The target is a DUF4258 domain-containing protein from Clostridia, or possibly one domain of it. Its site consists mainly of strands and neighbouring loops, and the binder is a 67-residue minibinder.

Target sequence: MNYYIYATDHAIERYQQRQKAISRQKAIHNIVEGVKRSRLIGFANGEREIREHRGVIFVCELEGTKMNVITILNSKAELRFVEDNKSI

Starting binder: DNDDLLIFSKKIFVKMMKRRLRAVIESGNYEDDIAELYEDFSGIRKDYGISAKEFERLFAKALKEVQ

Modelled complex:
């Protein structure tokens, strides 16, 4: 993926909550590298794409050529709840 | 539940595929970037009821439309 990847303040805060004692700069680096290596797993409300790398779920929103990381989900369990809402 | 609800519709699949293709073309059209998008969307097509044959048609059509 050659798009500009931007970690929002919210996504950075969620990442730091999971890995205490990690700097903001390191958290940004880890989020960006994770998204670069991620795979697409689905789409969500607000025209968001859901990506996964090593169990970490990235909620992303494309704005022009900028991929914004809106938040991070802690596990596939949260993704399971989302799949249960598909009507079929 | 909230903003993380997955939507399983063919309409959203095609819409998002066009958005991603359009972004690649606007930022610089590289074969590797298009191939990466192909693999991403092909990898999840079954969840959207899209056969391999139909996916080939939809992808080619979307690529033509964004150029």
């Amino acid at each position: 993926m050659n798009y500009y990847i931007y970690a929002t303040d919210h996504a950075i805060e969620r990442y730091q909550q999971r890995q205490k004692a990690i700097s903001r700069q390191k958290a940004i680096h880890n989020i960006v590298e994770g998204v670069k290596r991620s795979r697409l797993i689905g789409f969500a409300n607000g025209e968001r794409e859901i990506r996964e790398h090593r169990g970490v779920i990235f909620v992303c929103e494309l704005e022009g050529t900028k991929m914004n990381v809106i938040t991070i989900l802690n596990s596939k369990a949260e993704l399971r709840f989302v799949e249960d809402n598909k009507s079929i | 539940d909230n903003d993380d609800l997955l939507i399983f519709s063919k309409k959203i699949f095609v819409k998002m595929m066009k958005r991603r293709l359009r972004a690649v073309i606007e930022s610089g059209n590289y074969e590797d970037d298009i191939a990466e998008l192909y693999e991403d969307f092909s990898g999840i097509r079954k969840d959207y009821g899209i056969s391999a044959k139909e996916f080939e048609r939809l992808f080619a059509k979307a690529l033509k439309e964004v150029q």

All structures here are computed, and every binding outcome is a prediction drawn from them rather than a measurement. Each variant is made from the best design so far, the baseline, and compared with it.

## R20V

How does predicted affinity change with R20V? It falls sharply. The binder's Arg20, in helix 1, lies against the target's Tyr3, Glu49 and Met67 and forms a salt bridge with Glu49. Valine has neither the reach nor the charge for this, which may explain why no reliable pose emerges.

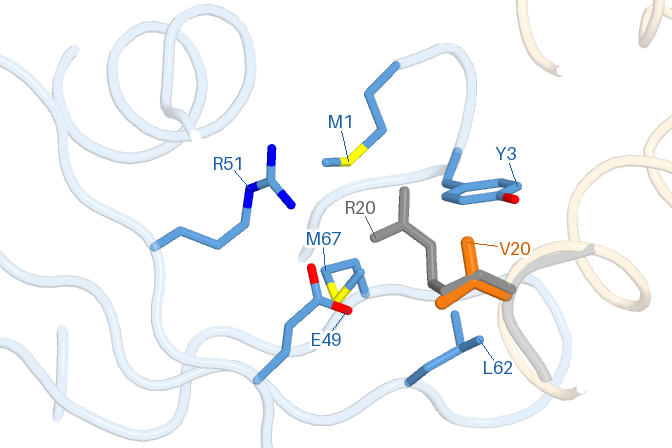
R20V overlaid on the earlier pose near target Tyr3, Glu49 and Met67, with the old side chain gray, the new one orange and target residues blue. The close-ups each come from a single predicted structure, whose polar contacts are dashed; the discussion ignores those that don't recur across predictions.

## D40E

Does D40E improve binding? Yes, it is predicted to. The binder's Asp40, in helix 2, contacts the target's Leu40 and pairs with its Arg51. Glutamate keeps both interactions, although it gives up a hydrogen bond to the Leu40 backbone and approaches the target's like-charged Glu49. Binder Arg20 also gains contact with target Leu62. The longer acid may let the helices settle more comfortably. D40E joins the baseline.

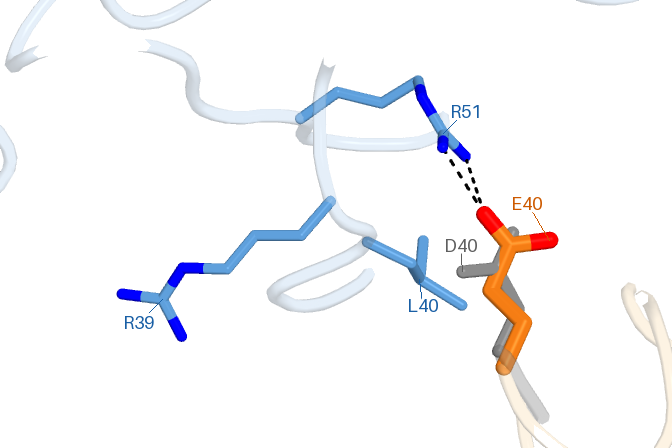
D40E beside target Arg39, Leu40 and Arg51.

## D1N

Would the binder bind better or worse after D1N? Neither, according to the prediction. The binder's first residue makes no lasting target contact as aspartate or asparagine, so its charge probably matters little. The baseline stands.

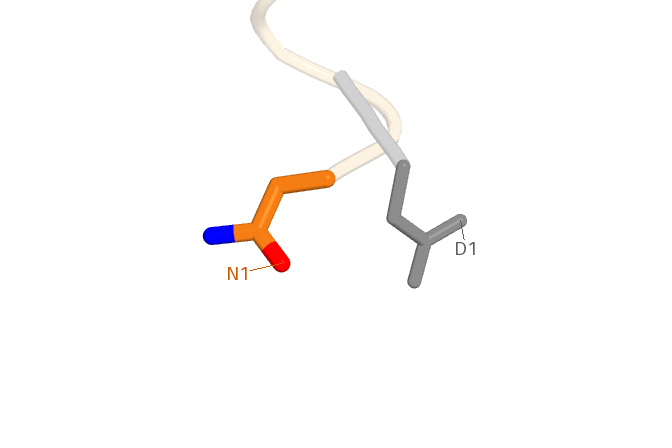
D1N with the old binder overlaid on the new pose and no target residue close enough to draw.

## K15L

How would binding shift with K15L? It is expected to weaken greatly. The binder's Lys15, in helix 1, forms a salt bridge with the target's Glu47. Leucine still touches Glu47 but cannot pair with its charge, a likely cause of the drop. Binder Phe13 also loses contact with target Phe43.

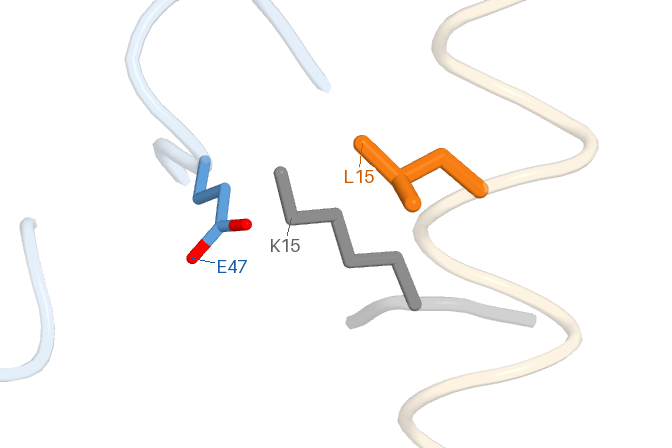
K15L beside target Glu47.

## L37A

Does L37A make the binder stick better? No, predicted binding stays roughly where it was. The binder's Leu37, in helix 2, only grazes the target's Asn2, so alanine has little to lose at the interface. The baseline keeps leucine.

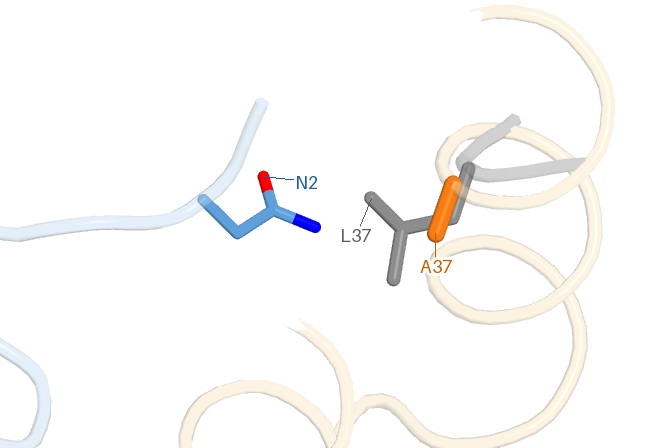
L37A near target Asn2.

## R20Q

Suppose R20Q were present: would this be a poorer binder? Yes, a far poorer one in the prediction. Glutamine is polar and longer than valine, yet it too yields no dependable pose. This suggests that hydrogen bonding alone cannot replace the binder arginine's salt bridge with target Glu49.

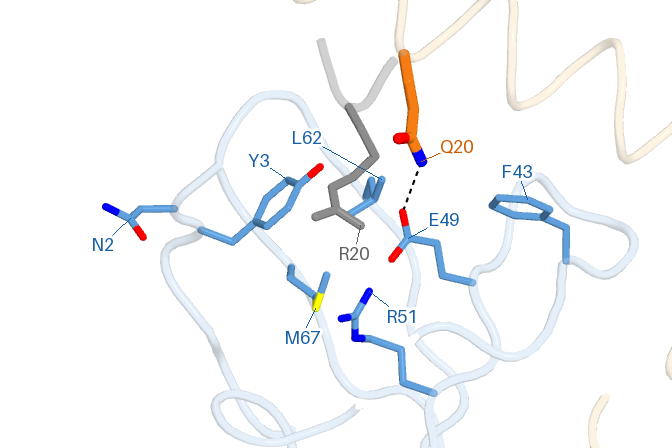
R20Q among target Tyr3, Glu49, Arg51 and Leu62.

## S9E

What happens to predicted affinity with S9E? It drops steeply. The binder's Ser9, in the loop before helix 1, has no stable target contact. Glutamate hydrogen-bonds to the target's His10 and Thr71 and forms a salt bridge with its Arg14, but the binder now sits in a different pose. Attractive local contacts apparently do not make up for leaving the original arrangement.

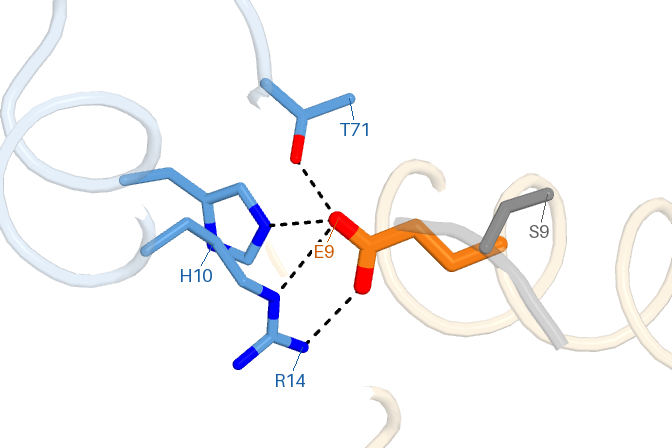
S9E near target His10, Arg14 and Thr71, with the old binder overlaid on the new pose.

## I7R and F8Y

Is the variant with I7R and F8Y an improvement? No, it is a predicted regression. The binder's loop residue Ile7 makes a backbone-to-backbone hydrogen bond with target Phe43 and rests on Ala44 and Asn45. Arginine loses that bond and only skims the surface. At binder position 8, tyrosine replaces a lightly touching phenylalanine, contacting target Phe81 and making a backbone bond with Val82. The trade seems unfavorable, though the two mutations cannot be judged separately.

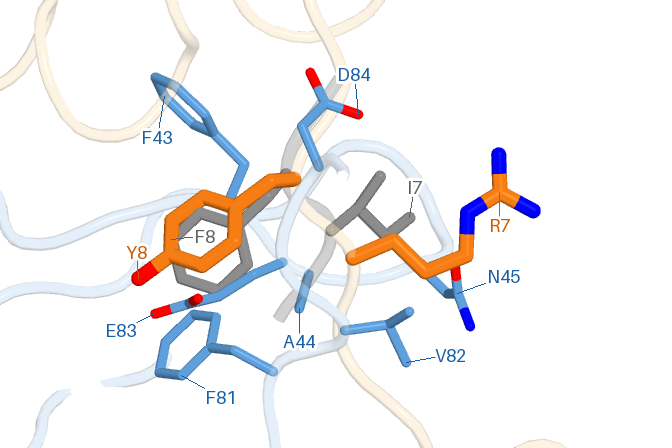
I7R and F8Y with target Phe43, Ala44, Asn45, Phe81 and Val82.

## N2L

Is binding better or worse after N2L? Better, as modelled. The binder's Asn2, in the opening loop, has no persistent contact, whereas leucine settles against the target's Ile41 and Ile57. Covering these hydrophobic side chains plausibly secures the end of the loop. Binder Leu5 also trades target Val82 for Ala44. N2L enters the baseline alongside D40E.

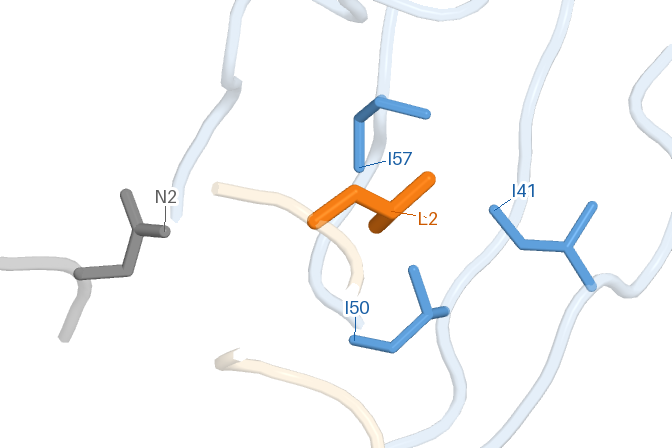
N2L near target Ile41, Ile50 and Ile57, with the old binder overlaid on the new pose.

## R20F

Which way would binding move with R20F? It would likely weaken a great deal, and the prediction finds no convincing pose. Phenylalanine offers bulk that might suit the target's Tyr3 and Leu62, but no charge for its Glu49. Size alone seems insufficient at binder position 20.

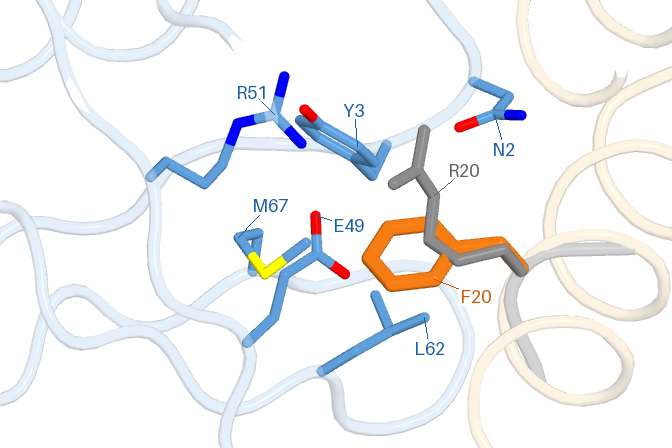
R20F overlaid on the earlier pose near target Tyr3, Glu49 and Leu62.

## E40W

Does E40W help the binder hold on? No, predicted binding is much worse. Tryptophan at binder position 40 still touches the target's Leu40, but the salt bridge to its Arg51 disappears and the pose shifts. Both the missing charge and the bulky ring could contribute.

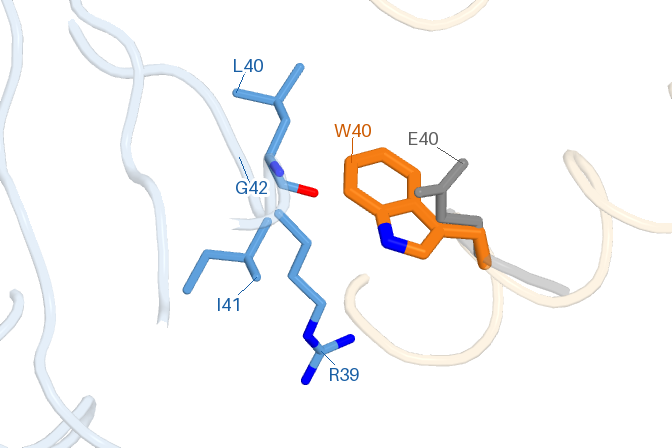
E40W near target Arg39, Leu40 and Ile41, with the old binder overlaid on the new pose.

## S27Y

With S27Y present, would the binder be any poorer? No, it is predicted to be about as good as before. The binder's Ser27, in helix 1, just brushes the target's Asn2. Tyrosine spreads across the target's Asn2, Tyr3, Tyr4 and Thr65, and the contacts do not explain why this brings no gain. The baseline keeps serine.

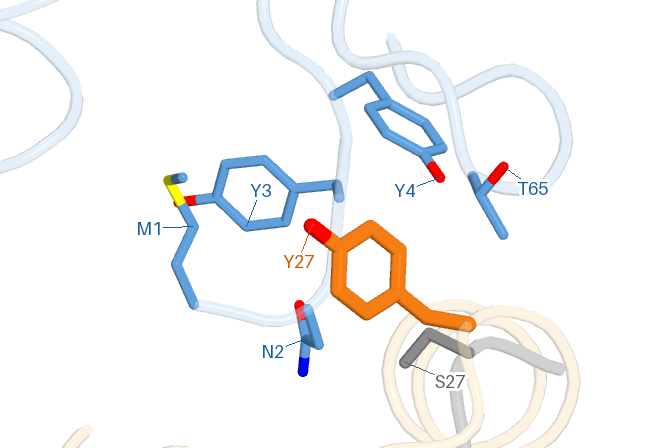
S27Y beside target Asn2, Tyr3, Tyr4 and Thr65.

## L5A and D33E

How does predicted affinity respond to L5A with D33E? It falls. The binder's loop residue Leu5 nestles against target Ala44 and Ile50, while alanine touches Arg80 instead. In helix 2, binder Glu33 keeps the aspartate's contacts with target Met1 and Asn2 but loses its hydrogen bond to the Met1 backbone. Either loss could be responsible.

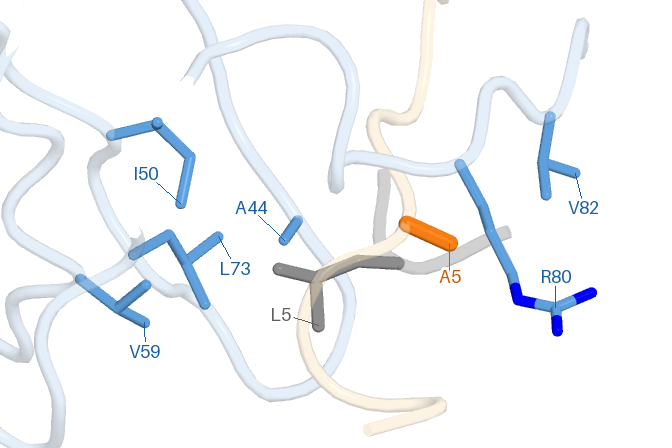
L5A with target Ala44, Ile50 and Arg80.

## I12F and I44S

Do I12F and I44S together improve binding? No, they bring a large predicted regression, with no trustworthy pose. The binder's Ile12 in helix 1 and Ile44 in helix 2 both press on the target's Phe43, and Ile44 also meets its Leu40 and Ile41. Phenylalanine may crowd this cluster, or serine may leave a polar gap in it.

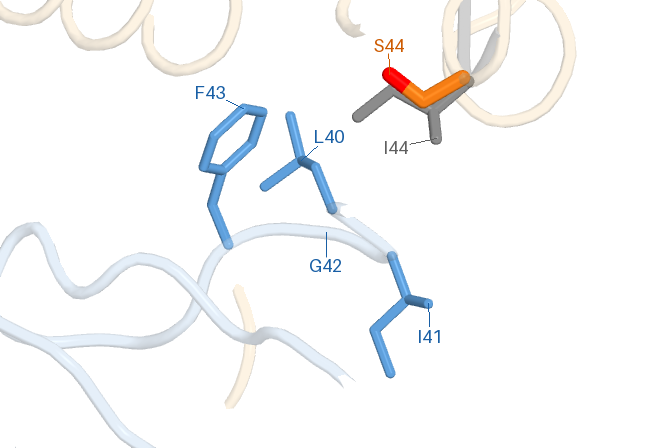
I44S overlaid on the earlier pose near target Leu40, Ile41 and Phe43.

## R20D and E36K

Would binding be better or worse after R20D and E36K? Much worse, the prediction suggests, and the pose is unresolved. Aspartate at binder position 20 would bring a negative charge toward the target's Glu49. The binder's Glu36, in helix 2, hardly reaches target Met1. The earlier variants make losing Arg20 the likelier cause, although the lysine's effect is not isolated.

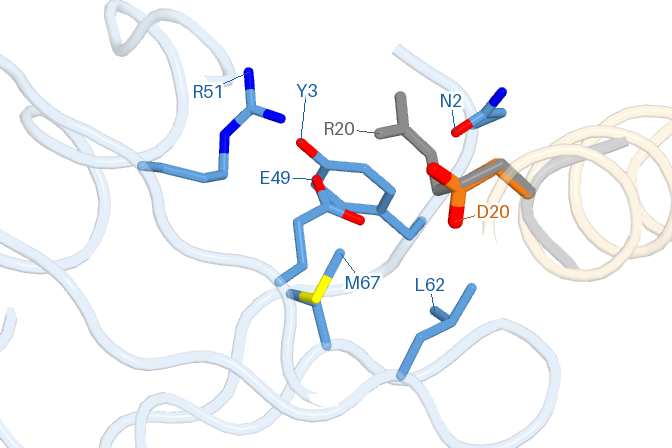
R20D overlaid on the earlier pose near target Tyr3, Glu49 and Arg51.

## S27L and D47N

How would binding shift with S27L and D47N? It is expected to strengthen. Leucine at binder position 27 lies against the target's Tyr3, Tyr4 and Thr65. In helix 2, binder Asp47 grazes target Ile41, and its asparagine replacement makes no regular contact. The new hydrophobic packing is a tempting explanation, but tyrosine reached the same residues without benefit, and removing the aspartate's charge may matter too. Both mutations join the baseline.

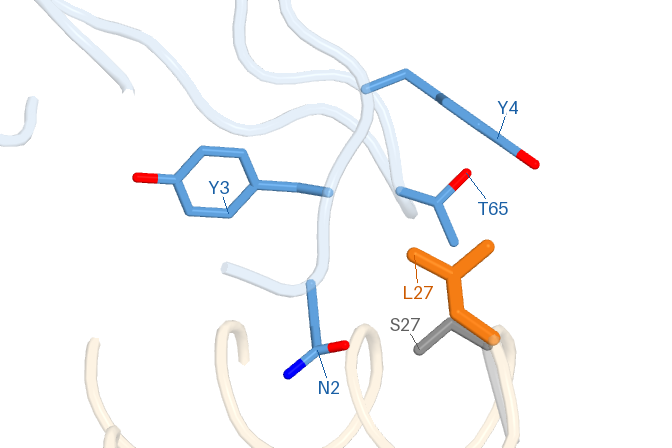
S27L beside target Tyr3, Tyr4 and Thr65.

## L5Y and R20M

Do L5Y and R20M make the binder stick better? No, they make predicted binding far worse. Tyrosine at binder position 5 leaves target Ala44 and Ile50 and hydrogen-bonds to Arg80. Methionine at binder position 20 touches target Phe43, with no salt bridge to Glu49. The pose shifts, and binder Leu2 loses target Ile41 and Ile57. Either mutation could drive this rearrangement.

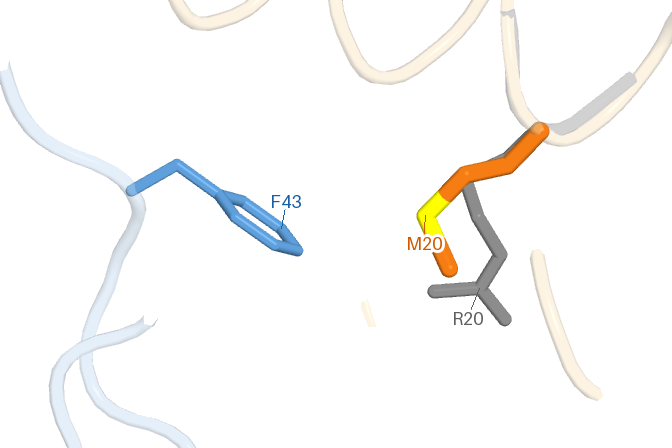
R20M near target Phe43, with the old binder overlaid on the new pose.

## What the target wants

The best design carries N2L, S27L, D40E and D47N. It is predicted to bind far better than the starting binder, with a confidently modelled interface.

Final binder: DLDDLLIFSKKIFVKMMKRRLRAVIELGNYEDDIAELYEEFSGIRKNYGISAKEFERLFAKALKEVQ

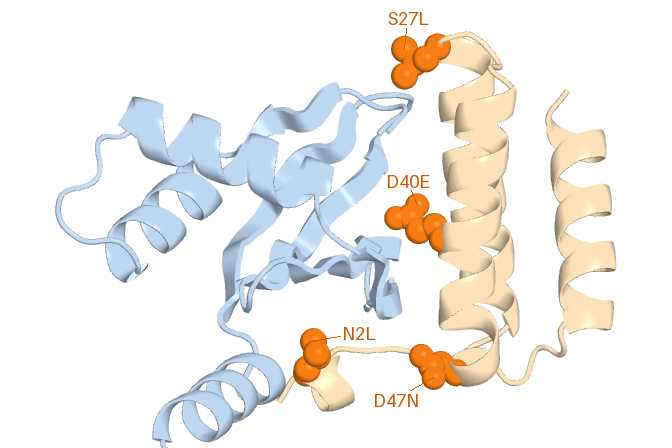
The final complex, with the target pale blue, the binder pale orange and side chains that differ from the start as orange spheres.

The predictions favor a hydrophobic centre, with the binder's Ile12, Phe13, Met16, Phe41, Ile44 and Tyr48 gathered around the target's Phe43. The binder's opening loop extends this surface: Leu2 covers target Ile41 and Ile57, Leu5 and Leu6 meet Ile50, and Ile7 bonds to the Phe43 backbone.

Around that centre, they favor complementary charges. Binder Lys15 and Arg19 pair with target Glu47, and binder Arg20 with target Glu49. An acid at binder position 40 pairs with target Arg51, glutamate doing better than aspartate. At the edge, binder Leu27 beside target Tyr3 and Tyr4 is favored in combination with D47N, while binder positions 1 and 37 tolerate the changes tried.

The predictions argue against replacing the binder's Arg20, removing its charges at positions 15 or 40, or disturbing the packing of its loop and hydrophobic centre. They also disfavor new contacts that come with a displaced pose, as with glutamate at binder position 9.